Designing a Minibinder for the Flagellar Chaperone FliS

How does one small protein hold another across a surface that is partly oily and partly charged? Nonpolar side chains must fit closely enough to exclude water, while charged ones need either a partner or access to solvent. That is the problem posed by this largely helical site on FliS, a flagellar secretion chaperone from Bacillota. All structures and binding effects here are evaluated by computer, and none is measured.

The target sequence, which may be one domain of the protein: MAMANPYAKYQEQSVFTATPEELTLMLYDGCIKFINRAAIGIEDKNIEMTNTNIIKAQNIVRELNITLNMDYEVSKGLRPLYDYMHTRLIDANIKKDKEALEEVKGLVTDMRDTWKEAMKLARMNSR

The starting binder, an 84-residue miniprotein: DDDDDDDEKKKEKKELGEELLEFAKELVKEIKEAKENGKSDEISPEALILLMIFLRALARLMEDFNGDEVIELLEEAKEIFKSQ

Backbone model:
């Protein structure tokens, strides 16, 4: 076993044992969580809460964009979608715009649901 | 001014929609060609997932575009998933 990273105790163990598909689902869920928290920050006029959680959502969108399989041509189509989400999150933070947050949340939720359905179908076929 | 921001937001959505529609049309063409040539087993699972993602995003972002075309493509993707 490799020497443990001194910061490993701050990482969830499920992330290290997750399949790539499960990791993607966890990233979508995390993004939604941070968008919800940012929306609460806007409602409460808590600039720090808003900024912190939008930045965390942006980081997740960047991670999703970085992990795209660029060798698979159709995966490139996700890039403009992730780029749009990133830009909209920046705008939401600047303008404190809950409507922009809801837009990005809707897109991420659709992706998560589609990914989750695909995973369920794959398990059914493997029986 | 709020009206200027709304116009810029609408333009960004239109540009995204046009890009997504192009990718979705390419995926549908690929899937239809595989089915017509009896190669349905060669359709990539990733292609089907991406098609569904693009179509759902289009439906959400582009209410002004031809919804019948998007709905037809979505139904075809669903039928493919059901048959697998």
């Amino acid at each position: 076993m490799a020497m443990a990273n001194p910061y490993a105790k701050y990482q969830e163990q499920s992330v290290f044992t997750a399949t790539p598909e499960e990791l993607t689902l966890m990233l979508y869920d995390g993004c939604i969580k941070f968008i919800n928290r940012a929306a609460i920050g806007i409602e409460d006029k808590n600039i720090e809460m808003t900024n912190t959680n939008i930045i965390k959502a942006q980081n997740i969108v960047r991670e999703l964009n970085i992990t795209l399989n660029m060798d698979y041509e159709v995966s490139k189509g996700l890039r403009p979608l992730y780029d749009y989400m990133h830009t909209r999150l920046i705008d939401a933070n600047i303008k404190k715009d809950k409507e922009a947050l809801e837009e990005v949340k809707g897109l991420v939720t659709d992706m998560r649901d589609t990914w989750k359905e695909a995973m369920k179908l794959a398990r059914m076929n493997s029986r | 001014d709020d009206d200027d921001d709304d116009d810029e937001k609408k333009k960004e959505k239109k540009e995204l929609g046009e890009e997504l529609l192009e990718f979705a049309k390419e995926l549908v063409k690929e899937i239809k060609e595989a089915k017509e040539n009896g190669k349905s087993d060669e359709i990539s699972p990733e292609a089907l997932i991406l098609l569904m993602i693009f179509l759902r995003a289009l439906a959400r972002l582009m209410e002004d575009f031809n919804g019948d075309e998007v709905i037809e493509l979505l139904e075809e993707a669903k039928e493919i998933f059901k048959s697998q």

At the start, the binder's first two helices lie against nonpolar target residues such as Val74, Leu78, Leu81, Met111 and Trp115, and form salt bridges to the target's Lys95, Glu103 and Asp110. Each round makes replacements in the best binder so far, called the baseline, and is judged against it.

1. Can you tell whether Glu46Ser, Leu50Ile, Ala57Arg and Arg60Lys, all in the second helix, affect binding? Result: They seem to, for predicted binding weakens greatly. In the baseline, Glu46 rests against the target's Tyr72, Leu50 against its Val74 and Leu78, and Ala57 against its Leu81, while Arg60 pairs with its Asp110. The variant cannot be placed reliably, so its contacts are unknown. A long, charged arginine may be hard to fit beside a leucine, but any of the replacements could be responsible. The baseline stays.

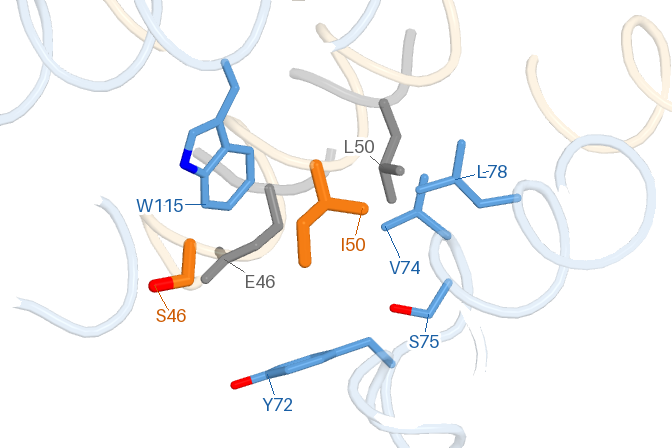
Leu50Ile and Glu46Ser near the target's Tyr72, Val74, Leu78 and Trp115, with old side chains in gray, new ones in orange and target residues in blue. Here and below, any dashes link polar atoms that lie close in one sampled model; only those that persist from model to model count as bonds in the text.

2. Could Glu46Asp and Ile49Tyr, in the second helix, cost the binder some of its grip? Result: No, the predicted grip tightens greatly. Ile49 lies against the target's Trp115 and Ala118, whereas the longer tyrosine spans Ala118 and Ala122, plausibly covering surface that those small side chains leave open. Asp46 keeps the contact with the target's Tyr72, although it sits near the like charge of Glu21. The binder's Ala47 also gains contact with Tyr72. Neither replacement can claim the credit alone, and both enter the new baseline.

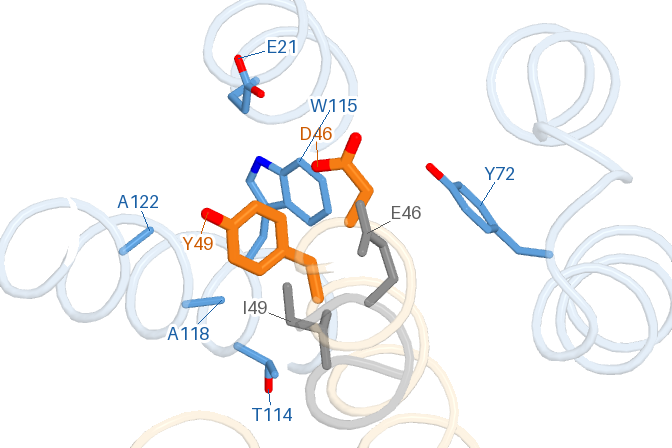
Ile49Tyr and Glu46Asp with the target's Glu21, Tyr72, Trp115, Ala118 and Ala122.

3. Do Lys9Arg and Phe23Leu in the first helix, with Tyr49Ile and Arg56Lys in the second, add up to a gain of affinity? Result: No, they sharply reduce predicted affinity. Phe23 covers the target's Val74, Lys76 and Gly77, but leucine only grazes Gly77. Ile49 no longer reaches the target's Ala122, and Lys56 trades a salt bridge with Asp110 for a hydrogen bond to Thr114. Arg9 switches its salt bridge from the target's Asp91 to Asp97. Thinner nonpolar coverage and the lost pairing with Asp110 are both plausible causes, and nothing is kept.

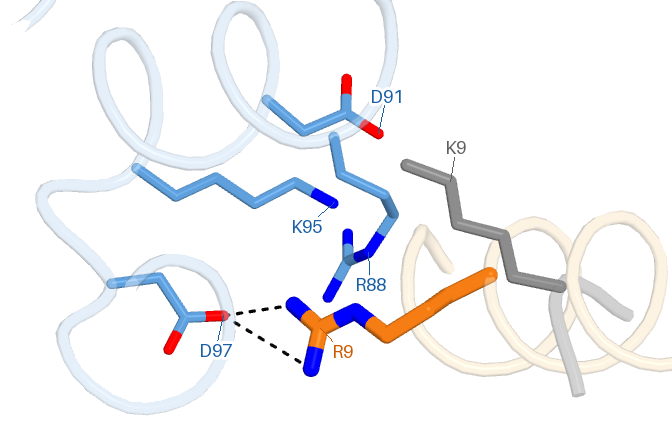
Lys9Arg with the target's Arg88, Asp91, Lys95 and Asp97.

4. Would Lys9Ile, with Ser44Ala in the loop before the second helix, be a gain or a loss? Result: A large loss in predicted binding. Lys9 sits near the target's positive Arg88 and Lys95 but pairs with its Asp91. Isoleucine leans against Arg88, removing the repulsion and the salt bridge together. Alanine lacks the hydroxyl of Ser44, and the hydrogen bond to the target's Tyr72 disappears. These polar losses may add up, though their shares are unknown. The baseline holds.

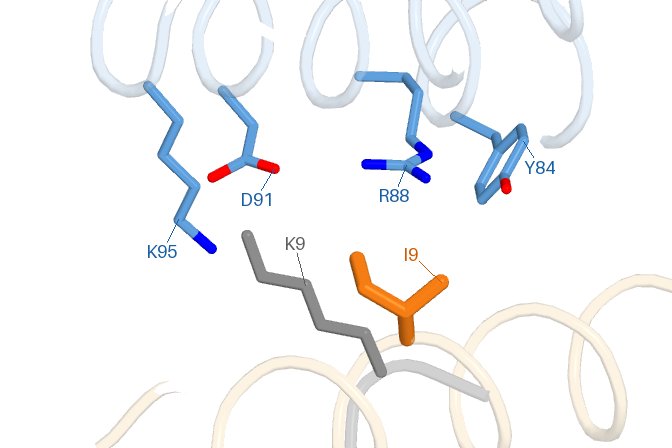
Lys9Ile with the target's Tyr84, Arg88, Asp91 and Lys95.

5. If a variant with Met52Ile in the second helix and Phe81Leu in the third were built, would it beat the baseline? Result: Probably not, as predicted binding is about even. Met52 only brushes the target's Thr114 and Ala118, and isoleucine brushes Thr114 alone. Phe81 meets the target's Leu121, a contact that leucine fails to hold, though the binder's Tyr49 picks it up. Ser44 also lets go of the target's Tyr72, so that hydrogen bond appears dispensable here. Neither replacement is adopted.

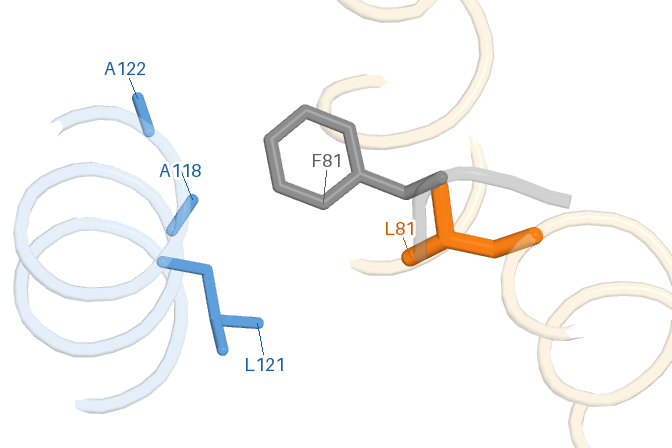
Phe81Leu with the target's Ala118, Leu121 and Ala122.

6. Do Phe23Leu and Arg60Leu affect how the binder holds the target? Result: They seem to, with much weaker binding predicted. Arg60 lies along the target's Gly106 and Leu107, hydrogen bonds to the Gly106 backbone and pairs with Asp110. Leucine preserves the contact with Gly106 and Leu107 but can form neither polar bond. Leu23 retains only the target's Lys76. The binder shifts, and its Arg56 also loses Asp110, suggesting that both helices are less well anchored. The baseline is unchanged.

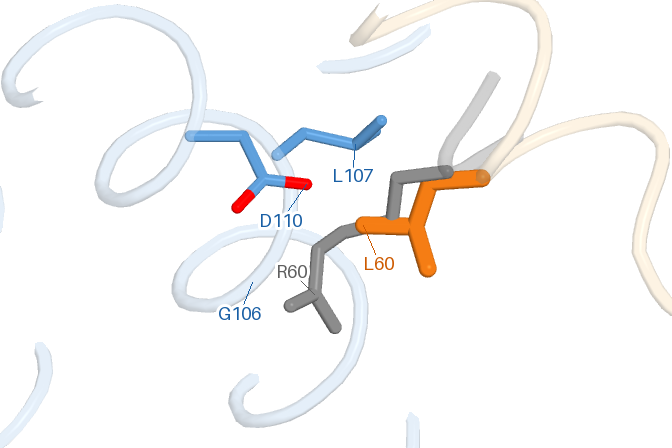
Arg60Leu with the target's Gly106, Leu107 and Asp110.

7. Could Lys9Tyr, with Ile53Tyr in the middle of the second helix, loosen the binder's hold? Result: Yes, the modelled hold loosens greatly. Tyr9 gives up the salt bridge to the target's Asp91 but hydrogen bonds to Tyr84, Arg88 and Glu103. Ile53 fits against the target's Met111, Thr114 and Trp115. Tyrosine loses Trp115 while reaching Leu78, Leu81, Asp110 and the Leu107 backbone. Meanwhile, the binder's Asp5 and Arg56 lose their salt bridges. Perhaps the bulky ring crowds the center, so that new contacts come at the expense of better ones. Both replacements are dropped.

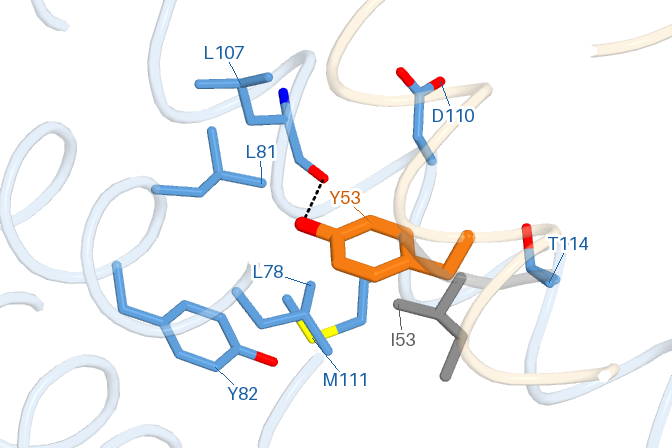
Ile53Tyr with the target's Leu78, Leu81, Leu107, Asp110, Met111 and Thr114.

8. Is the combination of Phe23Tyr, Ser44Asn, Arg60Tyr and Leu61Ile a gain-of-affinity change? Result: No, predicted affinity falls steeply. Tyr23 loses the target's Val74, and Asn44 touches its Tyr72 without a hydrogen bond. Tyr60 bonds to the backbone of the target's Glu103 instead of Gly106, but has no positive charge for Asp110. Ile61, late in the second helix, keeps the target's Tyr84 and adds Leu107. The missing salt bridge is again a suspect among several, and the baseline stands.

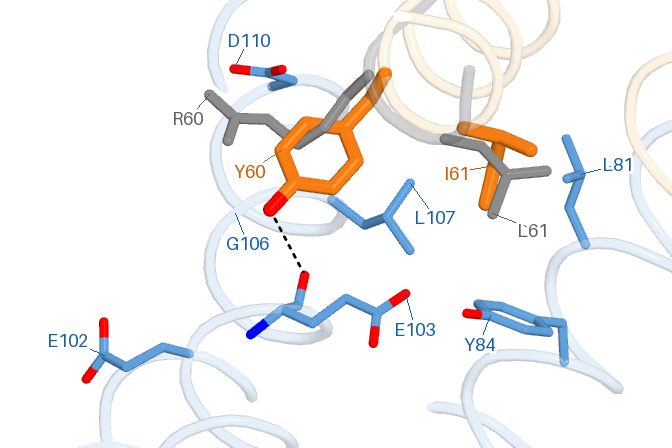
Arg60Tyr and Leu61Ile with the target's Tyr84, Glu103, Gly106, Leu107 and Asp110.

9. Would Ala47Thr and Leu51Phe, a turn apart in the second helix, help or hurt? Result: They hurt predicted binding badly. Ala47 sits against the target's Tyr72, whereas threonine only skims Tyr72 and Val74. Phe51 meets the target's Val74, just as leucine does. Such modest changes in contact do not explain the size of the loss, although both new side chains are larger and room may be short. Neither is carried forward.

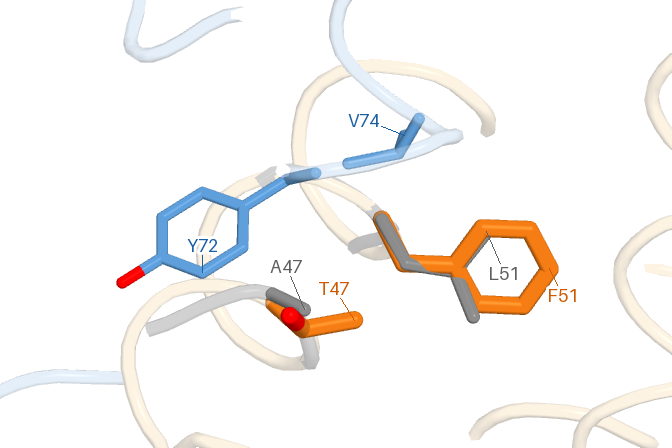
Ala47Thr and Leu51Phe with the target's Tyr72 and Val74.

10. Assuming we combine Asp5Tyr, Phe23Leu, Asp46Glu and Lys82Arg, would the variant outdo the baseline? Result: Probably not, as its predicted binding falls far short. Near the binder's amino terminus, Tyr5 exchanges a salt bridge with the target's Lys95 for a hydrogen bond to Arg88. Leu23 loses the target's Lys76, and Glu46 loses its Tyr72. Position 82, in the third helix, makes no lasting contact either way. The binder shifts, and the recurrence of Phe23Leu suggests, without proving, that a flat ring better suits the surface over the target's Gly77. The baseline remains.

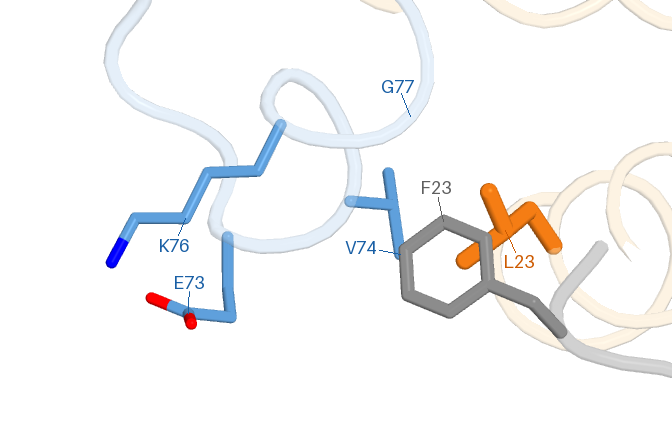
Phe23Leu with the target's Glu73, Val74, Lys76 and Gly77.

11. Do Asp5Pro, Leu16Gln, Leu20Ile and Leu51Ala make a difference to binding? Result: Apparently so, since computed binding is far weaker. In the baseline, Asp5 pairs with the target's Lys95, Leu16 meets its Tyr84, Leu20 covers Gly77, Pro80 and Leu81, and Leu51 meets Val74. No dependable arrangement emerges for the variant. Proline can disrupt a helix, glutamine adds polarity, isoleucine branches near the backbone and alanine removes bulk, so each could contribute. All are discarded.

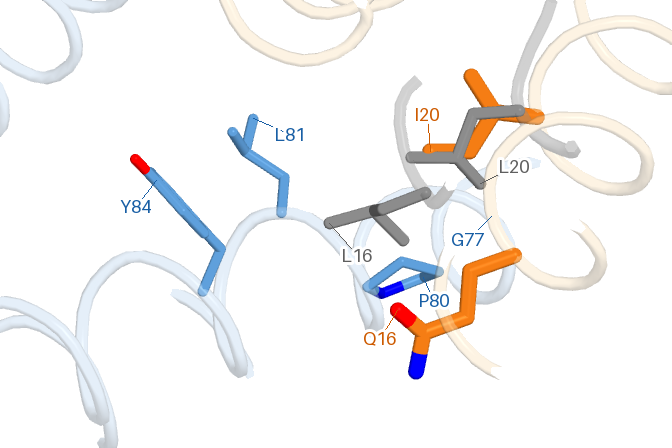
Leu20Ile and Leu16Gln with the target's Gly77, Pro80, Leu81 and Tyr84.

12. Could Asp46Glu and Arg60Leu cost the binder some grip? Result: Yes, the predicted grip slackens severely. Glu46 appears well accommodated, hydrogen bonding to the target's Tyr72 and escaping the close approach to Glu21. Leu60 again lies against the target's Gly106 and Leu107 without the backbone hydrogen bond or the Asp110 salt bridge. That makes the loss of arginine the likelier cause, though it is not tested alone. The baseline is retained.

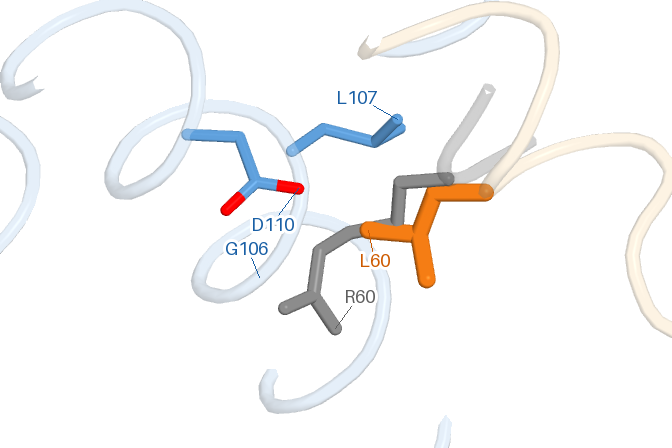
Arg60Leu beside the target's Gly106, Leu107 and Asp110.

13. Do Lys13His, Leu20Ile and Leu27Ile in the first helix, with Phe81Thr, raise affinity? Result: No, expected affinity drops sharply. Baseline Lys13 lies against the target's Tyr84 and pairs with Glu103, a job that a shorter, mostly neutral histidine would probably do poorly. Leu20 and Leu27 cover the target's Pro80, Leu81 and Val74 between them, and Phe81 meets its Leu121. The variant's position is too uncertain to show which contacts survive, and nothing is adopted.

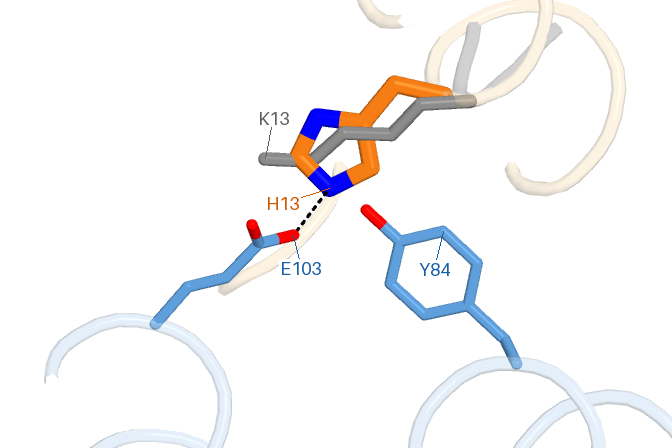
Lys13His with the target's Tyr84 and Glu103.

14. Would Leu16Met and Phe81Leu be a gain or a loss? Result: Neither, as predicted binding is about the same. The flexible methionine keeps the contact of Leu16 with the target's Tyr84 and adds Pro80. The binder's new Leu81 now meets the target's Ala118 and Leu121, with a backbone hydrogen bond to Asn125. Together with round 5, this suggests that the binder tolerates either nonpolar side chain at position 81. The baseline stays.

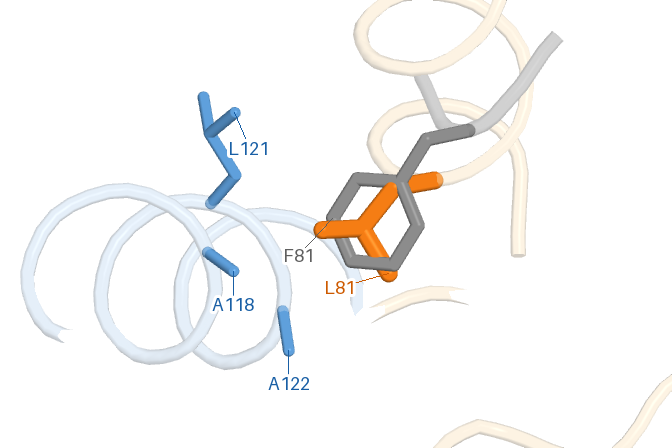
Phe81Leu beside the target's Ala118, Leu121 and Ala122.

15. Suppose Phe54Tyr in the second helix and Gln84Met at the chain's end were built: would that binder beat the baseline? Result: Probably not, for it is predicted to bind far more weakly. Gln84 has no stable contact with the target, while Phe54 nestles among its Val74, Gly77, Leu78 and Leu81. The variant yields no trustworthy placement. A reasonable inference is that tyrosine's hydroxyl lacks space or a partner in this nonpolar patch, though an effect of Met84 cannot be excluded. Neither is kept.

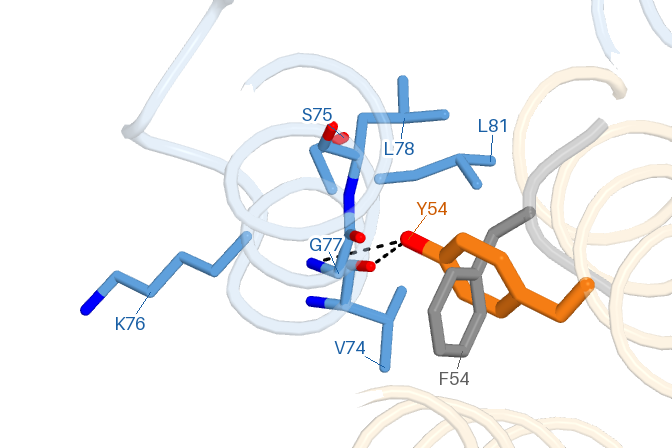
Phe54Tyr with the target's Val74, Gly77, Leu78 and Leu81.

16. Can you tell whether Lys9Arg, Tyr49Arg, Leu50His and Phe81Leu affect binding? Result: They seem to, and predicted binding improves. Arg49 gives up the target's Ala122 but lays its long stem against Trp115 and Ala118 and forms a salt bridge with Glu21. This may offset the binder's Asp46 near that same glutamate. His50 trades the target's Tyr72 and Val74 for Trp115, keeping Leu78. Arg9 pairs with the target's Glu103 instead of Asp91, and the binder's Leu81 repeats its round 14 contacts. Lys9Arg has appeared in a loss and Phe81Leu in ties, so positions 49 and 50 are tempting explanations, but neither is isolated. All the replacements enter the new baseline.

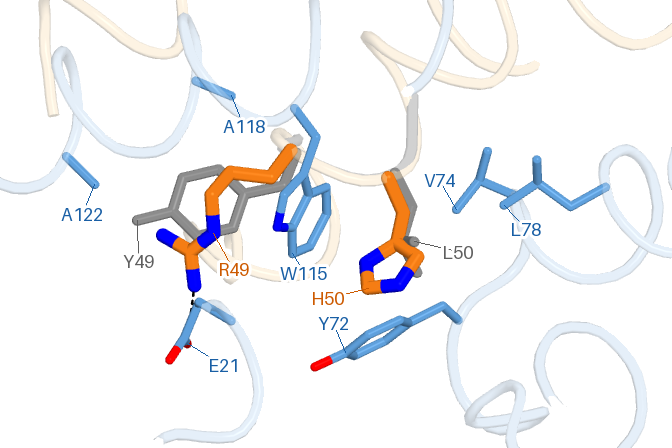
Leu50His and Tyr49Arg with the target's Glu21, Tyr72, Val74, Leu78, Trp115 and Ala118.

The round 16 design is the best overall, with a confidently modelled interface and far better predicted binding than the start. It carries Lys9Arg, Glu46Asp, Ile49Arg, Leu50His and Phe81Leu.

Its sequence is: DDDDDDDERKKEKKELGEELLEFAKELVKEIKEAKENGKSDEISPDALRHLMIFLRALARLMEDFNGDEVIELLEEAKEILKSQ

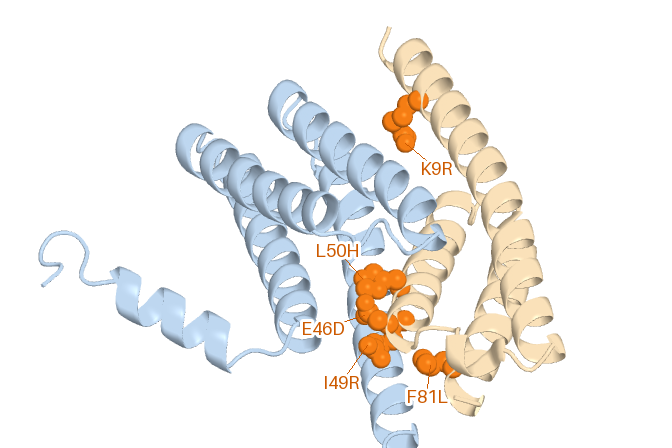
The whole final complex, with the target in pale blue, the binder in pale orange and side chains that differ from the start as orange spheres.

What, then, does FliS want from a binder? Since replacements always come in groups, each preference is an inference. The predictions favor a closely fitted nonpolar center: binder Leu20, Phe23, Leu27, Leu51 and Phe54 along the target's helix from Val74 to Leu81, and Ile53 against its Met111 and Trp115. Around this they favor long, positive side chains facing acidic target residues: Arg56 and Arg60 at Asp110, Arg9 and Lys13 at Glu103, and Arg49 at Glu21. Binder Asp46 and a small Ala47 suit the target's Tyr72, histidine fits at position 50, and positions 16, 52 and 81 tolerate modest nonpolar swaps. The predictions argue against shrinking the binder's Phe23, putting tyrosine at 23, 53 or 54, enlarging 47 and 51 together, or removing the positive charge at 60.